Design review of a nanobody against the glucose-specific PTS IIABC component

The target is the PTS system glucose-specific IIABC component from Enterobacterales, and the sequence used may be just one domain of it.

Target sequence: METQQLAALVVHSIGGADNLTKMTYCASRIRMQVRDASLLDRQALEAPEAIRAVLEVETPQCDTEYHLVVGPGNTRSLYQALTALTQK

Starting nanobody (VHH), numbered sequentially rather than by an antibody scheme: EVQLVESGGGVVQPGGSLRLSCAASGFTFHKYDMSWVRQAPGKGPEWVSWISNTRDITFYADSVKGRFTISRDNSKNTLYLQMNSLRPEDTALYYCARDNPYKPGFYFDYSSQGTLVTVSS

Nothing here rests on measurement: every structure and every effect on binding is a computed prediction.

The first variant combines Y102F and P104D. With these mutations, the binder is predicted to bind the target more tightly. Binder Tyr102 only grazes target Pro60, whereas Phe102 settles against Val57, Thr59 and Pro60, a largely nonpolar patch that should suit a ring without a hydroxyl. Binder Pro104 scarcely reaches target Tyr25, but Asp104 forms a hydrogen bond to target Thr24 and a salt bridge with Arg31. Either mutation could account for the gain, and both enter the baseline, the best design so far.

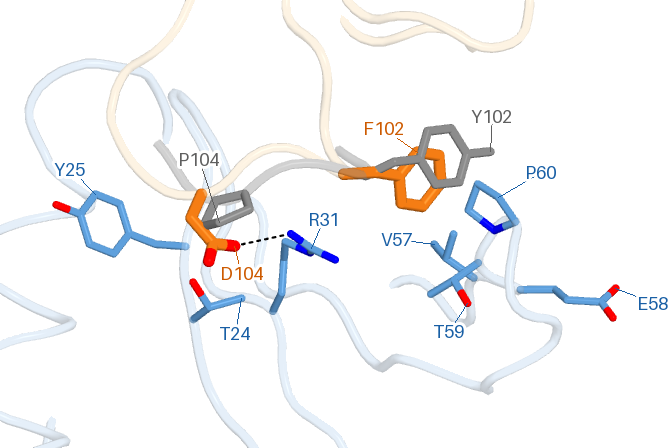
Y102F and P104D near target Thr24, Arg31, Val57, Thr59 and Pro60, with old side chains in gray, new ones in orange and target residues in blue. In every panel, a dashed line is a polar contact in that particular model; the text goes by what most predictions agree on, which may be fewer bonds.

In a word, the prediction for P101D is worse. Binder Pro101 rests against target Arg29 while its backbone hydrogen-bonds to Arg31. Asp101 trades both contacts for a salt bridge with Arg31, and neighboring binder Phe102 comes away from its patch. The rigid proline probably holds the loop in a shape worth more than another charge pair, and it stays.

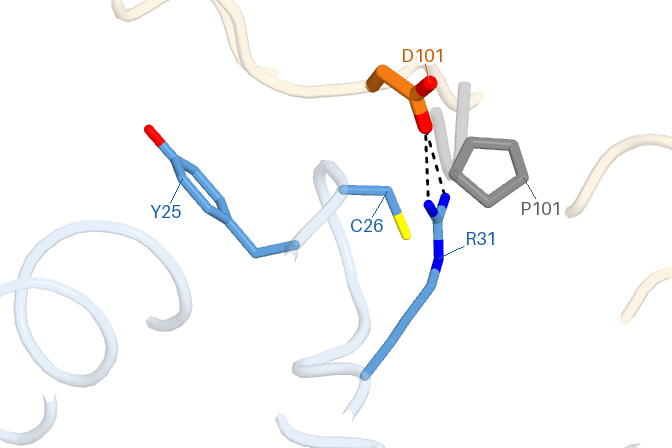
P101D near target Tyr25, Cys26 and Arg31, with the old binder overlaid on the new pose.

Under F102Y and K103D, modelled binding is essentially unaffected. The restored tyrosine leaves target Val57, Thr59 and Pro60, and binder Asp103 meets target Thr24, where Lys103 had only glancing contacts nearby. The pose shifts: binder Asp104 loses its links to Thr24 and Arg31, while binder Tyr107 finds target Ala27. The new contacts may compensate for the old, but neither mutation is kept.

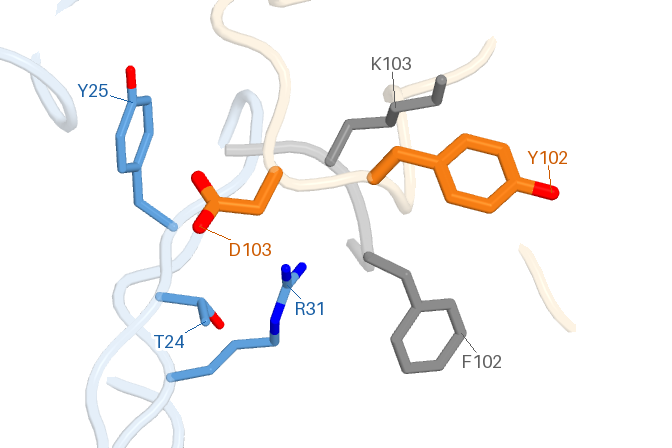
F102Y and K103D near target Thr24, Tyr25 and Arg31, with the old binder overlaid on the new pose.

After D33E and F59W, the binder is expected to lose affinity relative to the baseline. Binder Glu33 keeps the salt bridge that Asp33 makes with target Arg29, although its side chain is longer. Binder Phe59 covers target Arg52, Val69, Val70 and Gly71, whereas the bulkier Trp59 reaches only Arg52. Binder Phe108 also loses target Ala27. Either larger side chain could be disturbing the fit, and both are dropped.

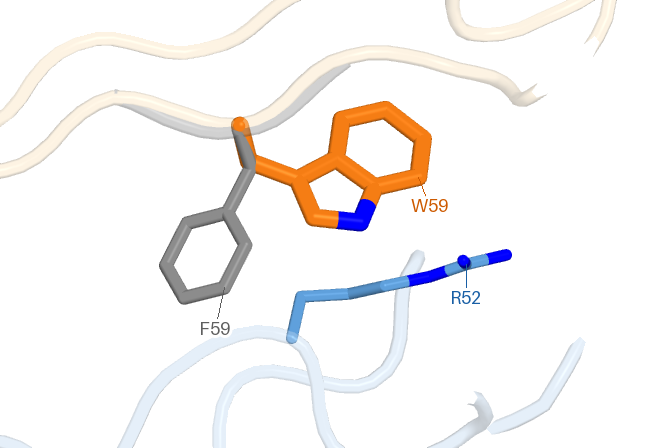
F59W beside target Arg52, with the old binder superimposed on the new pose.

The expected effect of W50Y with F59T on affinity is negligible. Binder Tyr50 still lies against target Ser28, Val69 and Pro72, but lacks the tryptophan's hydrogen bond to Ser28. The small Thr59 retains only target Arg52. Fresh contacts, from binder Ile57 to target Ala53 and from binder Asp99 to target Cys26 and Ala27, may offset these losses. The baseline stands.

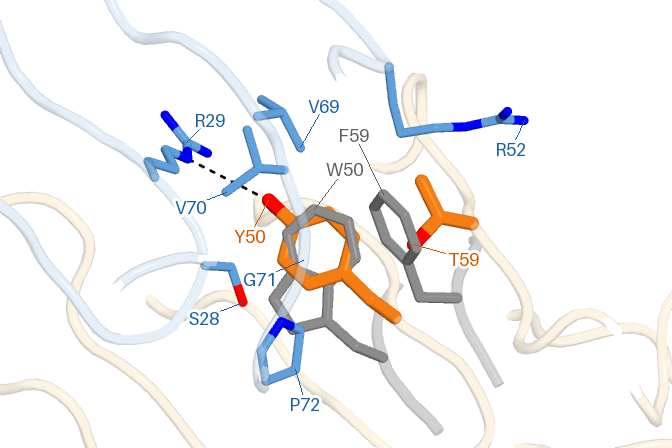
W50Y and F59T among target Ser28, Arg52, Val69 and Pro72.

Against the target, the variant carrying D99A and D104Y is predicted to perform far worse than the baseline. Binder Asp99 had hydrogen-bonded to target Ser28, and binder Asp104 had engaged target Thr24 and Arg31. The variant cannot be placed reliably, so its own contacts are unknown. Removing two carboxylates from beside a polar, arginine-bearing surface is a plausible cause, though their shares cannot be separated. Both aspartates stay.

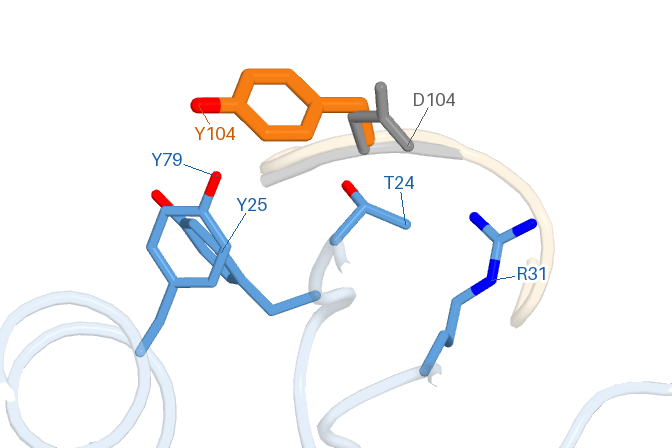
D104Y with target Thr24, Tyr25, Arg31 and Tyr79.

With D33N and G105V, the modelled binder appears to bind far less tightly. Asparagine lacks the charge that pairs binder Asp33 with target Arg29. Valine adds a branched side chain where binder Gly105 makes backbone hydrogen bonds with the backbone of target Tyr25 and Ala27. No dependable binding arrangement emerges, so either change could be responsible, and neither is retained.

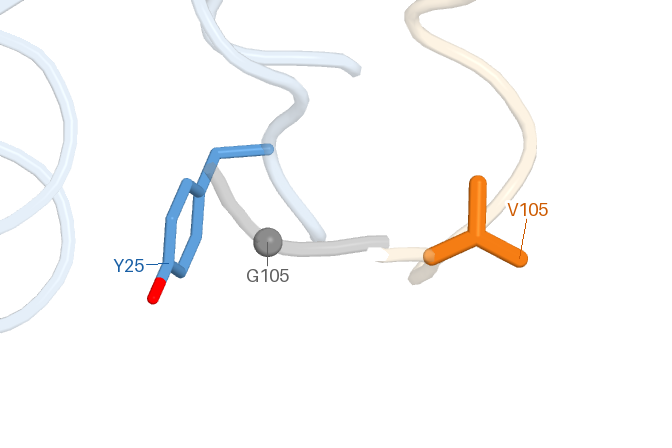
G105V beside target Tyr25, with the variant overlaid on the earlier design's pose.

Summed up briefly, the prediction for D33V alone is far worse. A nonpolar valine cannot replace the salt bridge to target Arg29, and the binder's placement is again uncertain. This single mutation isolates binder Asp33 as important, and suggests that losing its charge could have been enough to sink the previous variant. Asp33 remains.

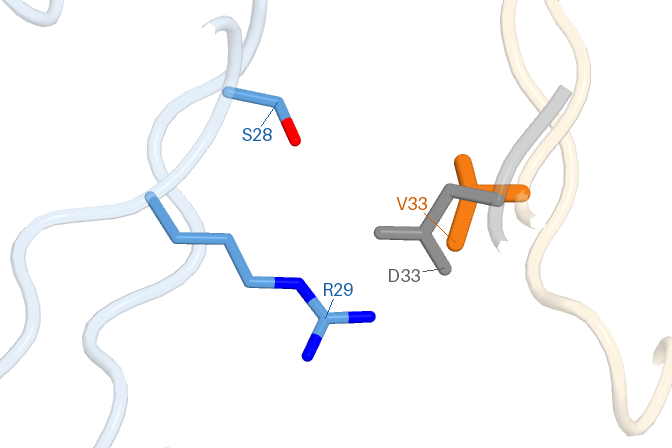
D33V with target Ser28 and Arg29.

Under D33E and I57L, predicted binding is worse. In the baseline, binder Asp33 pairs with target Arg29 and binder Ile57 leans on target Val69; the variant's pose is too uncertain to say what replaces these contacts. Both variants containing Glu33 fall behind, which hints that length matters as well as charge, but each carries a second mutation. The baseline is unchanged.

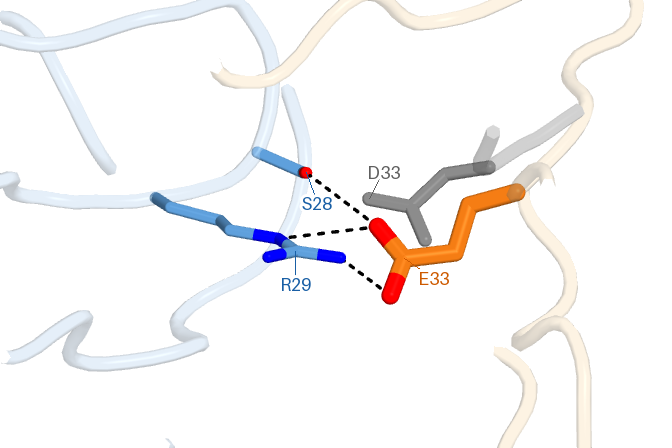
D33E with target Ser28 and Arg29.

After S52M, the binder shows a computed gain in affinity over the baseline. Binder Ser52 has no consistent partner, while the longer Met52 reaches target Leu55. A flexible, nonpolar side chain probably helps by covering hydrophobic surface that serine leaves open. S52M joins the baseline.

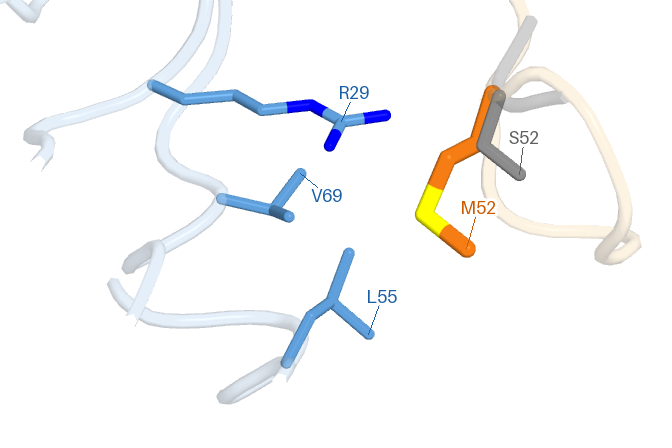
S52M among target Arg29, Leu55 and Val69.

The predicted effect of W50S with N100D on affinity is beneficial. Binder Trp50 contacts target Ser28, Val69 and Pro72, and Ser50 keeps only Pro72. Binder residue 100 just brushes target Cys26 in either form. Around them, binder Met52 moves from target Leu55 to Ser28, binder Thr54 takes up Leu55, and binder Asp33 and Asp99 lose hydrogen bonds to Ser28. Removing the large ring may let its neighbors settle, and the added negative charge may suit the target's arginines, but the contacts give no clear explanation. Both mutations are carried forward.

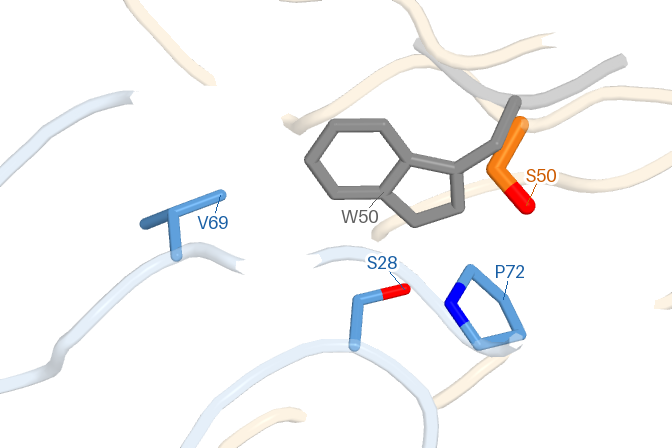
W50S with target Ser28, Val69 and Pro72.

Against the target, the variant with K103E and G105M is predicted to perform on par with the baseline. Binder residue 103 stays at the fringe of target Tyr25, Cys26 and Arg31 despite its reversed charge. Met105 gives up the glycine's backbone hydrogen bond to target Tyr25 and finds no lasting replacement, so that bond seems dispensable in this setting. Neither mutation is adopted.

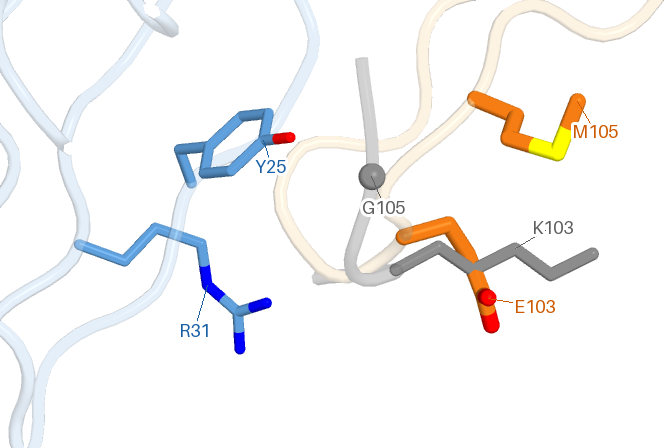
K103E and G105M near target Tyr25 and Arg31.

With K103W and F106I, the binder is expected to bind about as tightly as before. Even tryptophan at binder position 103 makes only marginal contact. Binder Phe106 spans target Tyr25, Thr75 and Arg76, while the smaller Ile106 holds only Tyr25. Binder Phe102 gains target Arg31, and binder Asp99 loses its hydrogen bond to the backbone of target Ala27. These changes may roughly cancel, and the baseline keeps Lys103 and Phe106.

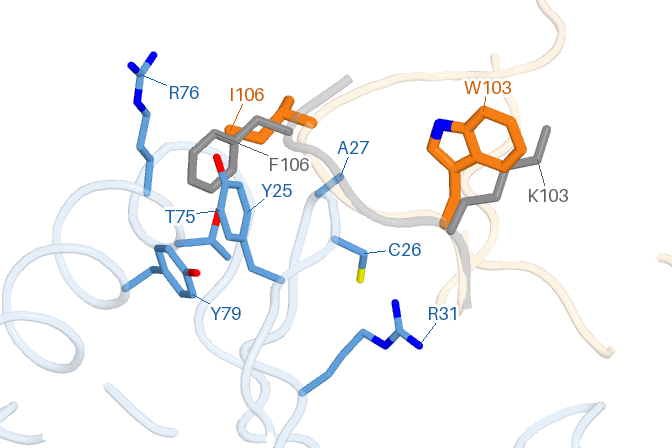
K103W and F106I with target Tyr25, Cys26, Arg31, Thr75 and Arg76.

The one-word prediction for F59I is better. Binder Ile59 keeps target Arg52 and Val69 but gives up the phenylalanine's contacts with Val70 and Gly71. Binder Ile57 shifts from target Arg52 to Ala53 and Leu55, and binder Lys65 forms a salt bridge with target Glu49, while binder Ser50 and Phe102 lose target Pro72 and Glu58, respectively. The compact hydrophobic side chain may let this side of the nanobody seat more comfortably. F59I enters the baseline.

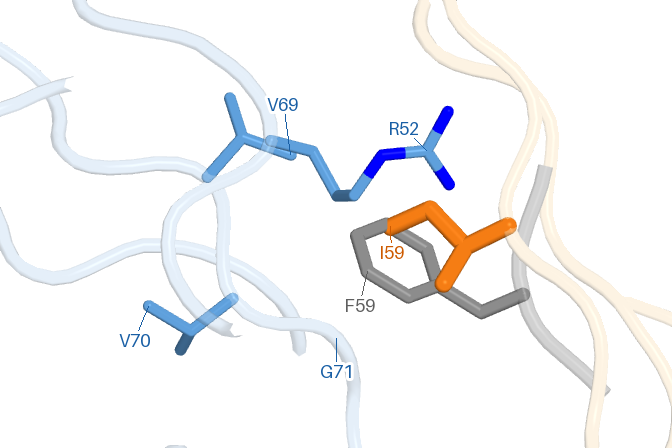
F59I beside target Arg52, Val69, Val70 and Gly71.

Under R55K, computed binding is about the same. Binder Arg55 lies against target Leu55, whereas Lys55 keeps the positive charge but makes no persistent contact. That contact seems to contribute little, and the baseline retains Arg55.

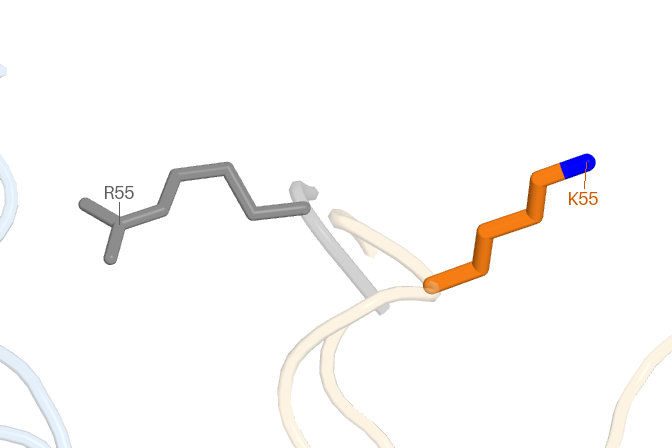
R55K with the old binder overlaid on the new pose and no target residue close enough to draw.

After G105Y, the binder is predicted to lose affinity relative to the baseline. Binder Gly105 makes a backbone hydrogen bond with target Ala27. Tyr105 bonds to the backbone of target Tyr25 instead, lies against Thr24, Tyr25 and Tyr79, and hydrogen-bonds to Tyr79. These added contacts do not explain the loss, although accommodating a rigid ring might strain the loop in a way that flexible methionine does not. Gly105 stays.

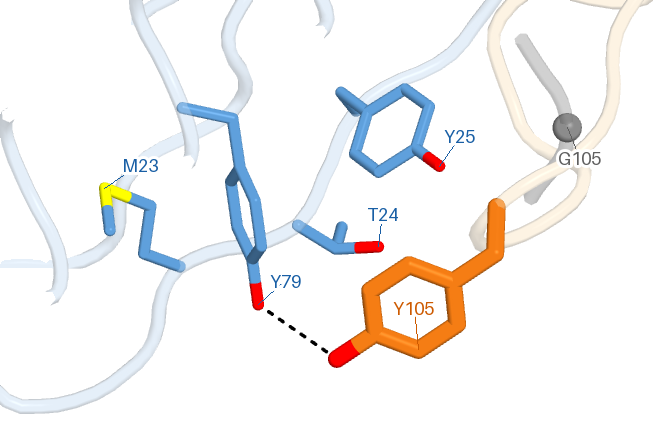
G105Y among target Met23, Thr24, Tyr25 and Tyr79.

The best design overall carries W50S, S52M, F59I, N100D, Y102F and P104D. It is predicted to bind far better than the starting nanobody, and its interface is modelled with confidence.

Final sequence: EVQLVESGGGVVQPGGSLRLSCAASGFTFHKYDMSWVRQAPGKGPEWVSSIMNTRDITIYADSVKGRFTISRDNSKNTLYLQMNSLRPEDTALYYCARDDPFKDGFYFDYSSQGTLVTVSS

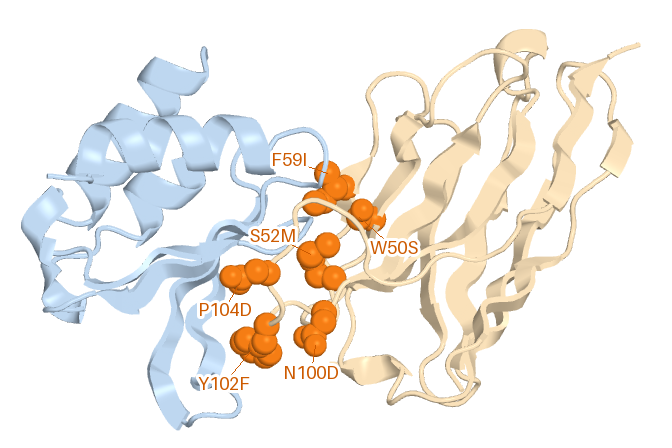
The whole final complex, with the target in pale blue, the binder in pale orange and side chains that differ from the start as orange spheres.

The predictions favor a binder that meets target Arg29 and Arg31 with acidic side chains. The firmest case is binder Asp33 against Arg29: valine there is very costly, and no variant with asparagine or glutamate matches the baseline. Binder Asp104 serves target Arg31 and Thr24, and binder Asp99 bonds to the backbone of target Ala27, though the evidence for both comes from paired mutations. In the same binder loop, the predictions favor Pro101, probably for its shape, and a nonpolar ring at 102 facing target Val57, Thr59 and Pro60.

Around target Leu55 and Val69, they favor medium-sized hydrophobic side chains, with binder Met52 and Ile59 each supported by a single mutation. Binder Ser50 and Asp100 are supported only as a pair. Binder Trp47 and Phe108 cover target Pro72, and binder Lys65 pairs with target Glu49, but none of these is tested directly. Binder positions 55, 103 and 106 appear tolerant of the substitutions tried, with no gain. The changes to avoid, on these predictions, are removing the interface aspartates, trading Pro101 for an extra salt bridge and placing tyrosine at 105, however attractive its added contacts look.